The starting design is a 121-residue nanobody that has no well-defined seat on its target, a plasmid stabilization protein from Bacteroidota (possibly just one domain of it). Nothing here has been tested at the bench: the structures and all effects on binding are computed predictions.

Target: MARKIIWSNQAQQDRKEILKFWFIKTRSKAYSKILNQQFNYSIKLLQTHPYIGKSTNIEEIKIKIVRDYFLIYKFNEKELIIISLWDSRQDPIQLKELIS

Starting nanobody: QVQLQESGGGVVGPGGSLRLACAFSGRTERLNAIAWFRQTPGEERDFVAAIYWIVGLTSYGDFVEGRFTITRDNAKNTVNLQMNFLKPEDTADYYCAARMGPNQGGRYDYWGQGTQVTVSS

Folding the sequences together gives this model.
């Protein structure tokens, strides 16, 4: 049975800002559309296979890498909750500390 | 839109401790991370520690070696840096900084004025 997808308010804003950033930067919708399709594809995959994401040092929180973004989520038997989207390339944090 | 003010700097002997505080205010709805950086004159800023607001994850620069702890106090809108076992090389201006949104561009958007930490021999 497929989990209900829940976008947090934070994640909804993150997606909007990411897509706007690429539209402004490239002066075209082309990459924003591709990127959004990849977010949707990954969420569809997690809906049925949520264990495929990387664990973090917070028990409930997992990360799926989508292009240059971390898709940060948690789940239970009934729900997949998208918590935040985070640009992975330009974080001063050592990424291996986030992935256990 | 976000104002940051550091406090708690001072002079301490080697092996001593200090607790820095970063008070923040303004529009914090999109707060992604708060971090501490330090800088000595003529050098690039060094990353000290960060706390990622929504998920609660923390990270530290390699030179910290377990001596510093970053924490947050949501009720007071503060982020604290507990610094233990201080060494002379920890002498620097310490800045807090805030990053908004999904971290596009990888830069901290808002910076405090800094607080001086001096570890005297």
């Amino acid at each position: 049975m497929a989990r209900k997808i829940i976008w947090s308010n934070q994640a909804q804003q993150d997606r909007k800002e990411i897509l706007k950033f690429w539209f402004i930067k490239t002066r075209s919708k082309a990459y924003s559309k591709i990127l959004n399709q990849q977010f949707n594809y990954s969420i569809k995959l997690l809906q049925t296979h949520p264990y495929i994401g990387k664990s973090t040092n917070i028990e409930e929180i997992k990360i799926k890498i989508v292009r240059d973004y971390f898709l940060i989520y948690k789940f239970n038997e009934k729900e997949l909750i998208i918590i935040s989207l985070w640009d992975s390339r330009q974080d001063p944090i050592q990424l291996k500390e986030l992935i256990s | 839109q976000v104002q940051l003010q550091e406090s708690g700097g001072g002079v301490v002997g080697p092996g001593g401790s200090l607790r820095l505080a970063c008070a923040f205010s303004g529009r914090t709805e999109r707060l992604n991370a708060i971090a501490w950086f330090r800088q000595t004159p003529g050098e690039e800023r060094d990353f000290v520690a960060a706390i990622y607001w929504i998920v609660g994850l923390t990270s530290y620069g390699d030179f910290v070696e377990g001596r510093f702890t970053i924490t947050r106090d949501n009720a007071k809108n503060t982020v604290n840096l507990q610094m233990n076992f201080l060494k002379p090389e920890d002498t620097a201006d310490y800045y807090c900084a805030a990053r908004m949104g999904p971290n596009q561009g990888g830069r901290y958007d808002y910076w405090g004025q800094g607080t001086q930490v001096t570890v005297s021999s």

Numbering runs sequentially along each chain and follows no antibody scheme. Mutations are always in the nanobody, and each variant is compared with its parent, the best design up to that point.

R30Y/Y108H gives a predicted loss. It replaces a positive charge in CDR1 with an aromatic ring and shrinks a ring in CDR3. Neither parent nor variant docks reliably, so there are no contacts to explain the result.

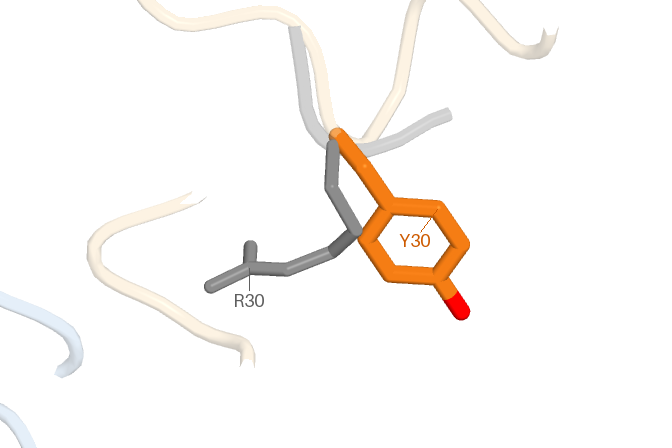
R30Y with the old binder overlaid on the new pose, in the close-up colours of gray for old, orange for new and blue for target, though no target residue is near enough to draw. The close-ups each come from a single predicted structure, whose polar contacts are dashed; only those that persist from model to model count as bonds in the text.

Y52N/G105I leaves predicted binding about level. CDR2 gives up a ring and CDR3 acquires a branched hydrophobe, but the placement stays uncertain and the parent is kept.

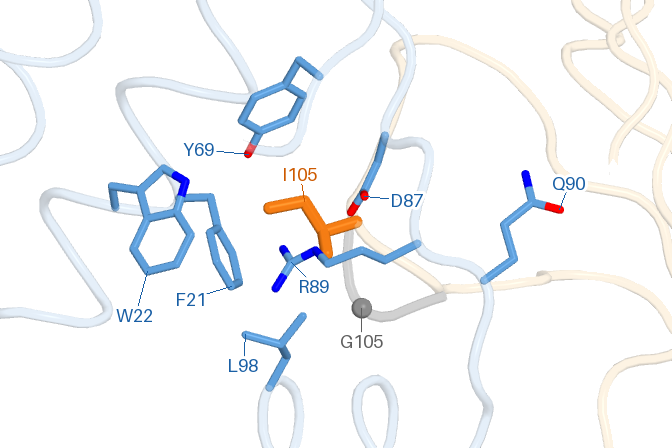
G105I with nearby target residues, including F21, W22 and Y69.

With R30F/I54V, the outcome is a predicted loss. CDR1 position 30 again becomes aromatic, while CDR2 position 54 is shortened by a carbon. No dependable pose emerges to show which matters.

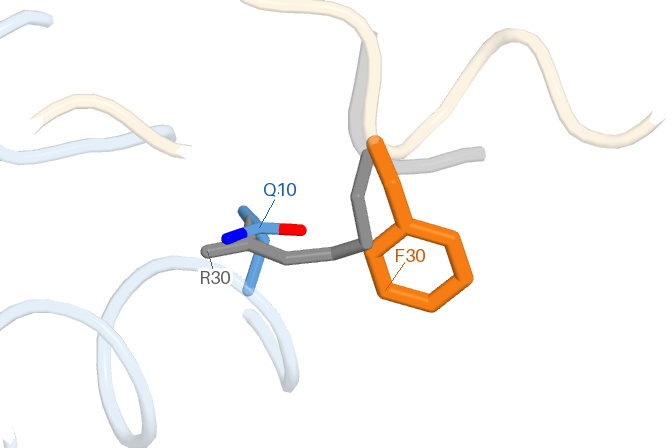
R30F and target Q10, with the old binder overlaid on the new pose.

L57T/P102Q also comes out as a predicted loss. It makes CDR2 more polar and removes a proline that restrains the CDR3 backbone. Extra loop flexibility could be a cost, but that is a guess without a settled complex.

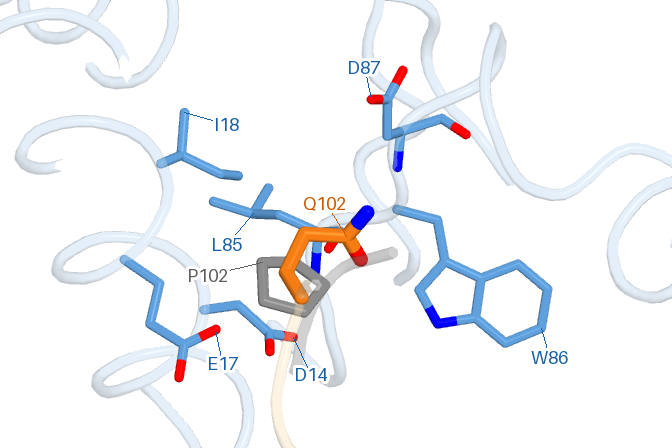
P102Q among target residues including D14, E17, I18 and W86.

R30I/V55S brings a predicted loss. CDR1 trades charge for a hydrophobe and CDR2 trades a hydrophobe for a hydroxyl, with the binding mode still unresolved.

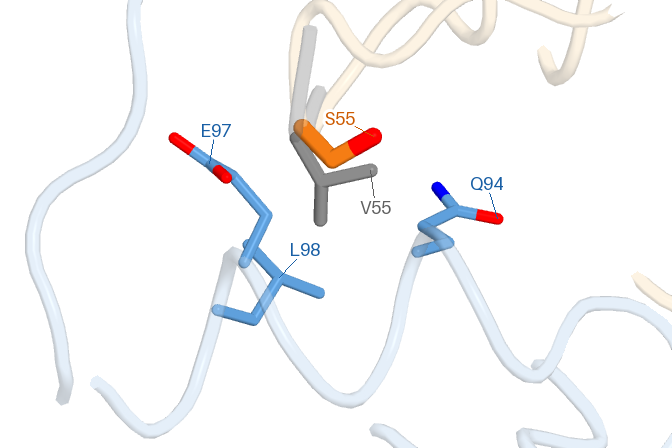
V55S near target Q94, E97 and L98, with the old binder overlaid on the new pose.

For L57E/Q104M, the model predicts a loss. An acid enters CDR2 and a flexible nonpolar chain replaces an amide in CDR3. The docking is again too uncertain to supply a reason.

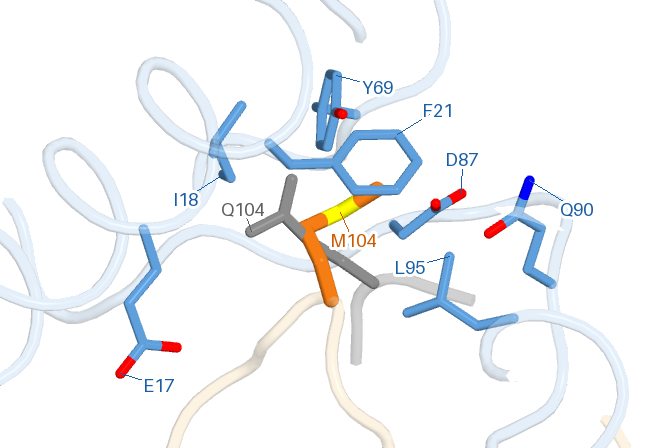
Q104M with target residues including I18, F21, Y69 and D87.

I54A/L57N is a predicted loss as well. Both mutations strip hydrophobic surface from CDR2, which may be relevant, though neither design offers trustworthy contacts to check.

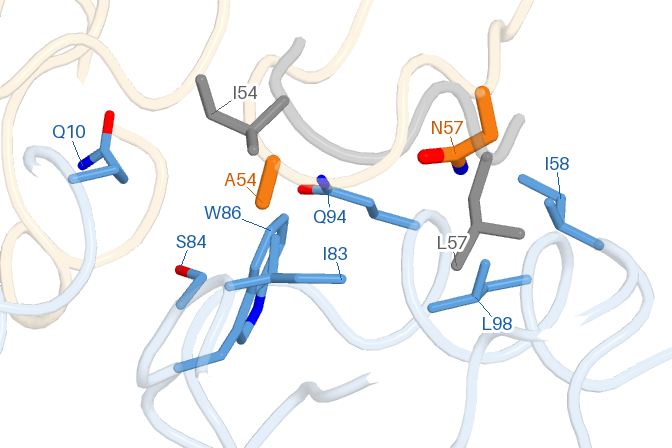
I54A and L57N with target residues including Q10, I58, I83 and W86.

A33L/Y108W produces a predicted gain, and the nanobody now has a credible pose. L33 in CDR1 rests against target I93, and W108 in CDR3 lies against target P92. Those neighbours form a nonpolar patch on a target loop, which the larger leucine and indole plausibly cover better than alanine and tyrosine could. Their separate shares are unknown, and both go into the new parent.

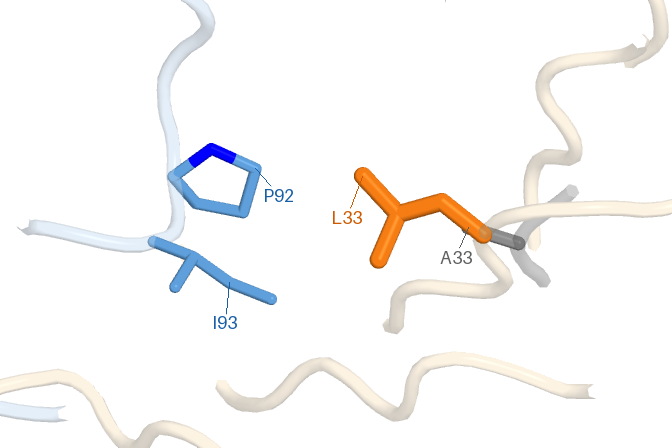
A33L beside target P92 and I93.

N103Y/W108Q leads to a large predicted loss. In the parent's CDR3, N103 only grazes target D87 and Q90, while W108 covers target P92. The variant has no reliable pose. Glutamine is a poor substitute for a broad ring against proline, although a bulky tyrosine at 103 could also be disruptive.

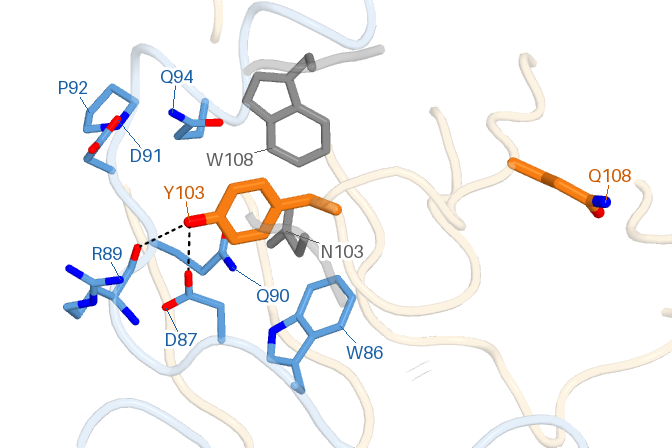
N103Y and W108Q with target residues including D87, Q90 and P92.

G56D/S59D, both in CDR2, results in a large predicted loss. The parent's G56 just brushes target I58, and its S59 sits against target I93 while hydrogen-bonding to target E97. With the aspartates, the pose becomes uncertain. A likely explanation is that one carboxylate would face an isoleucine and the other would be repelled by a glutamate.

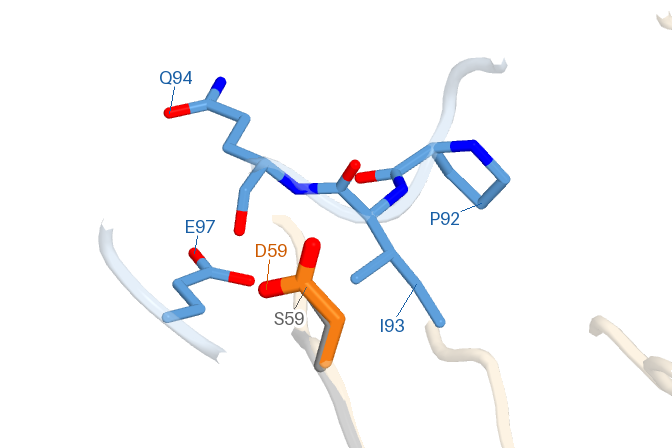
S59D near target P92, I93, Q94 and E97, with the variant overlaid on the earlier pose.

Y52V/Q104Y yields a large predicted gain, and the nanobody shifts on the target. In CDR2, Y52 contacts target W86 and I93, whereas the smaller V52 keeps only W86. In CDR3, Q104 lies against target I18 and F21, with hydrogen bonds to target Y69 and the E17 backbone. Y104 instead lays its ring against target D87, R89 and Q90.

The shift reaches CDR1, where N32 and L33 now meet target W86 and N32 hydrogen-bonds to target Q90. In exchange, binder V55 leaves W86, and hydrogen bonds disappear between binder R30 and target Q10 and between the binder's G106 backbone and Q90. My reading is that valine makes room around the tryptophan while tyrosine finds a broad surface to rest on. The pair is carried forward.

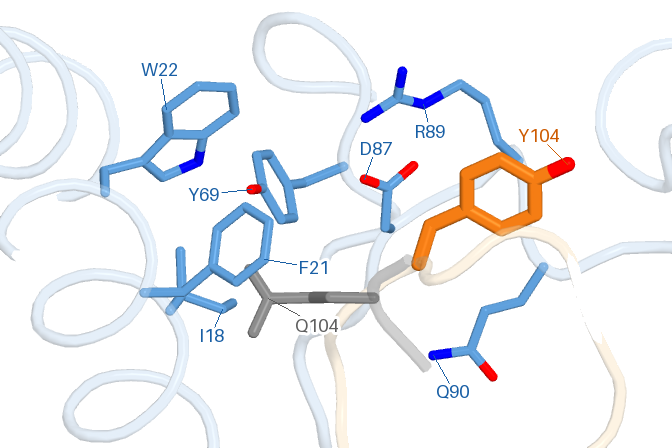
Q104Y with target residues including F21, Y69, D87, R89 and Q90.

R30L/P102Q causes a large predicted loss. The parent's R30 lies along target Q13 and forms salt bridges with D14 and E17 on the same helix. Its P102 nestles among target D14, E17, I18 and W86, with its backbone hydrogen-bonded to target Q90 and the D87 backbone. The variant no longer docks convincingly. Leucine cannot pair with acids, and glutamine lacks proline's compact rigidity, so either could be responsible.

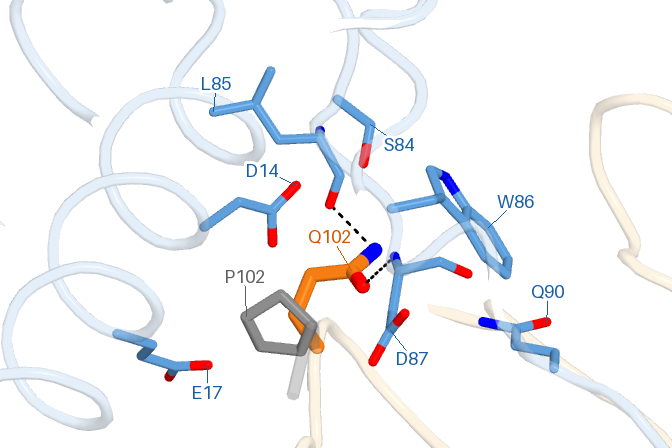
P102Q with target residues including D14, E17, W86, D87 and Q90.

With G101Q/Y104H in CDR3, predicted binding shows a large loss. The parent hydrogen-bonds to target Q90 through the G101 backbone and covers target D87, R89 and Q90 with Y104. No firm pose survives the mutations. A side chain at 101 may crowd the loop or alter its conformation, and histidine offers less surface than tyrosine.

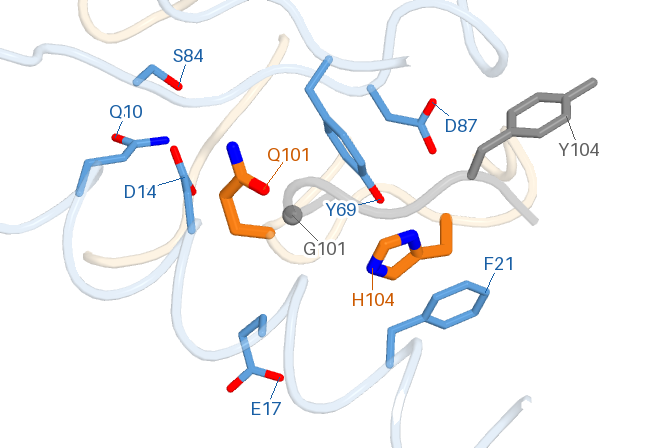
G101Q and Y104H with target residues including D14, E17, F21 and D87.

L33A/Y104Q restores two starting residues and gives a large predicted loss. L33 contacts target W86 and Q90, but alanine scarcely reaches W86. Q104 leaves the tyrosine's site on target D87, R89 and Q90 for target F21 and Y69, hydrogen-bonding to the latter. Binder N32 also loses its hydrogen bond to Q90, binder R99 stops resting on Q90, and framework F47 comes off target P92. The new hydrogen bond apparently cannot make up for a looser hold on this stretch of the target.

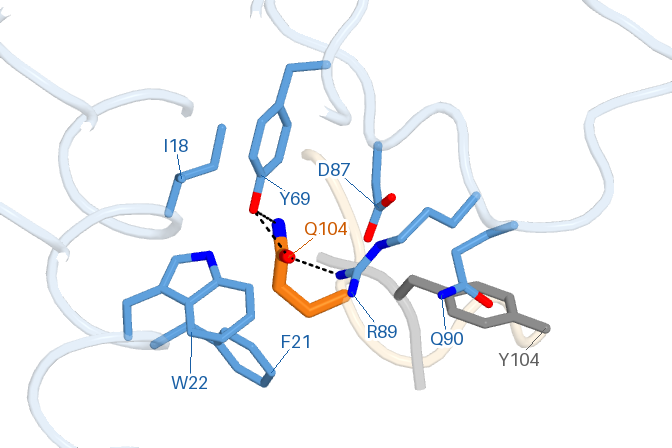
Y104Q with target residues including F21, Y69, D87, R89 and Q90.

I54E/G101W comes with a large predicted loss. In the parent, I54 sits against target Q10 and I83, and G101 makes its backbone hydrogen bond to target Q90. The variant's placement is unreliable. Glutamate would put charge against an isoleucine, and tryptophan would demand much more room than glycine. Both replacements of G101 fare badly, though each has a companion mutation that could be the cause.

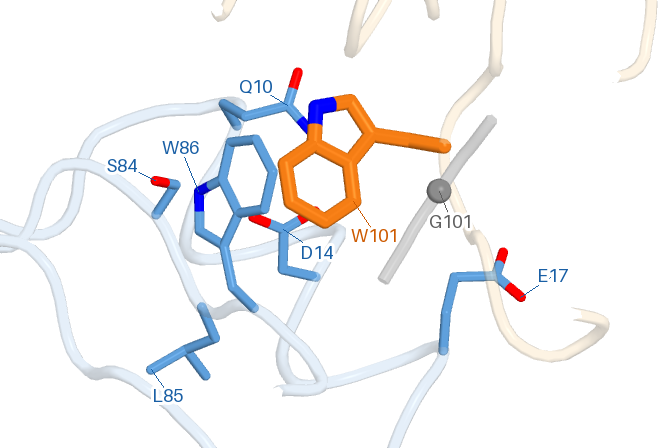
G101W with target residues including Q10, D14, E17 and W86.

For L33F/I54W, the result is a predicted loss. F33 keeps the leucine's contact with target W86 but swaps target Q90 for P92. W54 stays against target Q10 and adds a hydrogen bond to it, but gives up target I83.

Elsewhere, binder R30 gains a hydrogen bond to Q10, binder S59 gains one to the target's I93 backbone, and binder R99 reaches P92. However, binder N32 loses both W86 and its hydrogen bond to Q90, and binder F47 leaves I93. The bigger rings seem to buy contacts at the edges at the expense of the central fit.

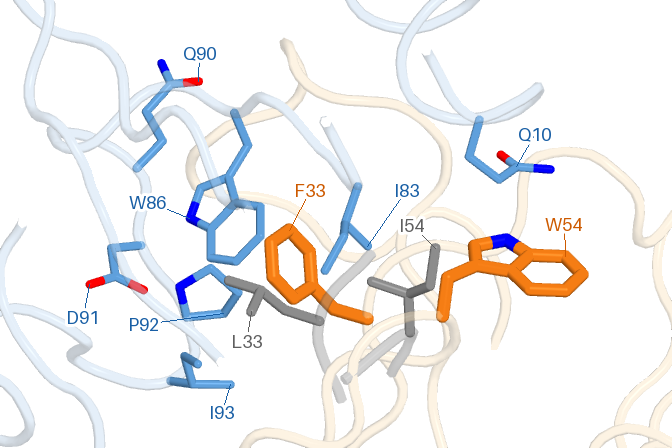
L33F and I54W with target residues including Q10, I83, W86 and P92.

T58A/G105H delivers a predicted gain. In CDR2, T58 only skims target N57, and A58 has no persistent partner, so little is given up. In CDR3, G105 has no regular contact, whereas H105 lies against target F21. Binder L33 also picks up target D91, and binder S59 hydrogen-bonds to it. A ring meeting an aromatic side chain is an appealing explanation, but the alanine may help CDR2 settle too. Both mutations join the parent.

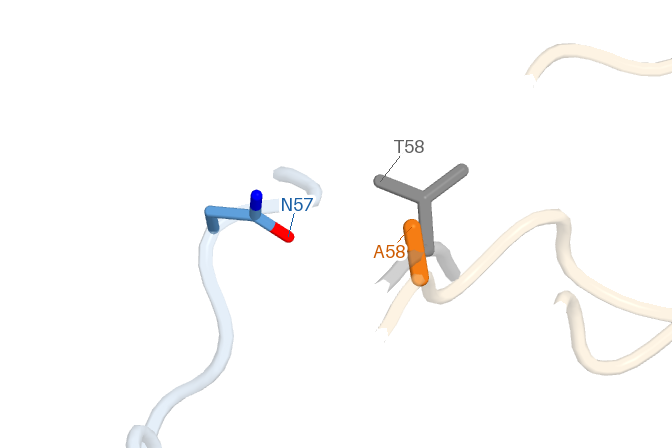
T58A beside target N57.

L57S/R99D ends in a large predicted loss. The parent's L57 covers target T56 and I58, while R99 in CDR3 lies against target Q90 and hydrogen-bonds to its backbone. The variant has no well-defined pose. Serine probably leaves the isoleucine uncovered, and aspartate has neither arginine's reach nor its hydrogen-bond donors.

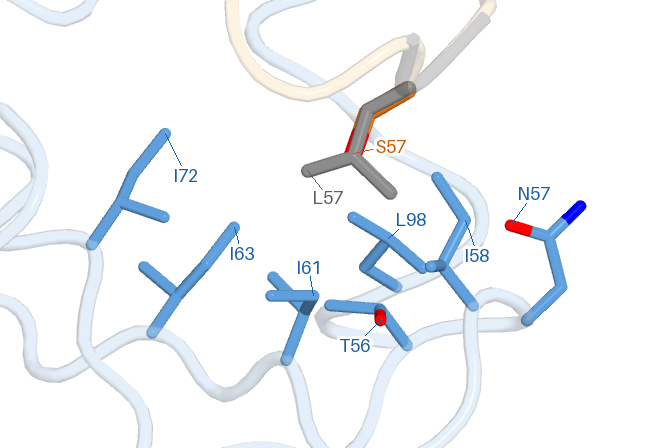
L57S near target residues including T56, N57 and I58, with the variant overlaid on the earlier pose.

R30D/R99Q registers a large predicted loss, again without a dependable pose. The parent's R30 pairs with target D14 and E17, so aspartate would turn attraction into repulsion. Glutamine at 99 can still donate a hydrogen bond, but may be too short to engage target Q90 as arginine does. The two effects cannot be separated here.

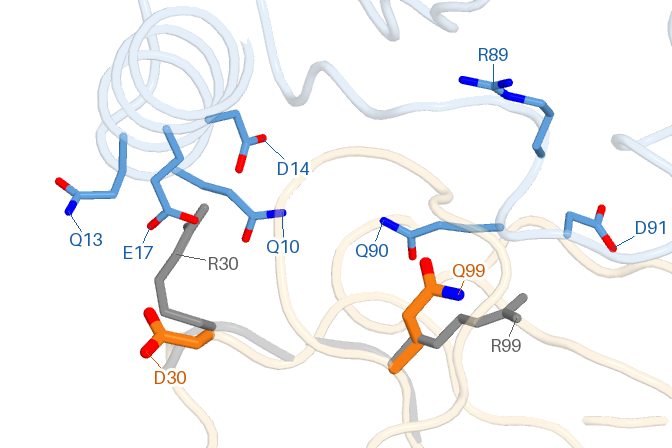
R30D and R99Q near target residues including D14, E17 and Q90, with the variant overlaid on the earlier pose.

The best design overall is therefore A33L/Y52V/T58A/Q104Y/G105H/Y108W, with a confidently modelled interface and a large predicted gain over the start.

Final nanobody: QVQLQESGGGVVGPGGSLRLACAFSGRTERLNLIAWFRQTPGEERDFVAAIVWIVGLASYGDFVEGRFTITRDNAKNTVNLQMNFLKPEDTADYYCAARMGPNYHGRWDYWGQGTQVTVSS

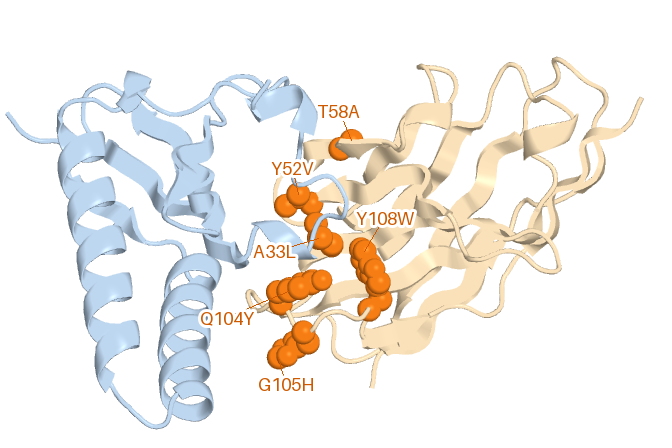
The whole final complex, with the target in pale blue, the binder in pale orange and the side chains that differ from the start as orange spheres.

The predictions favor a binder that closes around target W86 and Q90. Modest side chains suit the tryptophan: binder N32, L33, V52 and P102. Target Q90 takes hydrogen bonds from binder N32, R99 and the backbone of G101, P102 and N103, which argues for preserving that glycine and proline turn. Rings do well around this centre, with binder Y104 on target D87, R89 and Q90, H105 on target F21, and W108 and F47 on target P92.

The models also favor a positive charge at binder position 30, facing target D14 and E17. In CDR2, they favor aliphatic residues at 54, 55 and 57 against target I83, I72 and I58, and a small neutral hydrogen-bond donor at 59 beside target D91.

They disfavor acids in CDR2 or in place of either interface arginine, polar replacements for L57, any of the tested side chains at 101, and enlarging 33 and 54 together into aromatics. Because every variant changes two positions, these preferences are firmer for the combinations than for any single residue.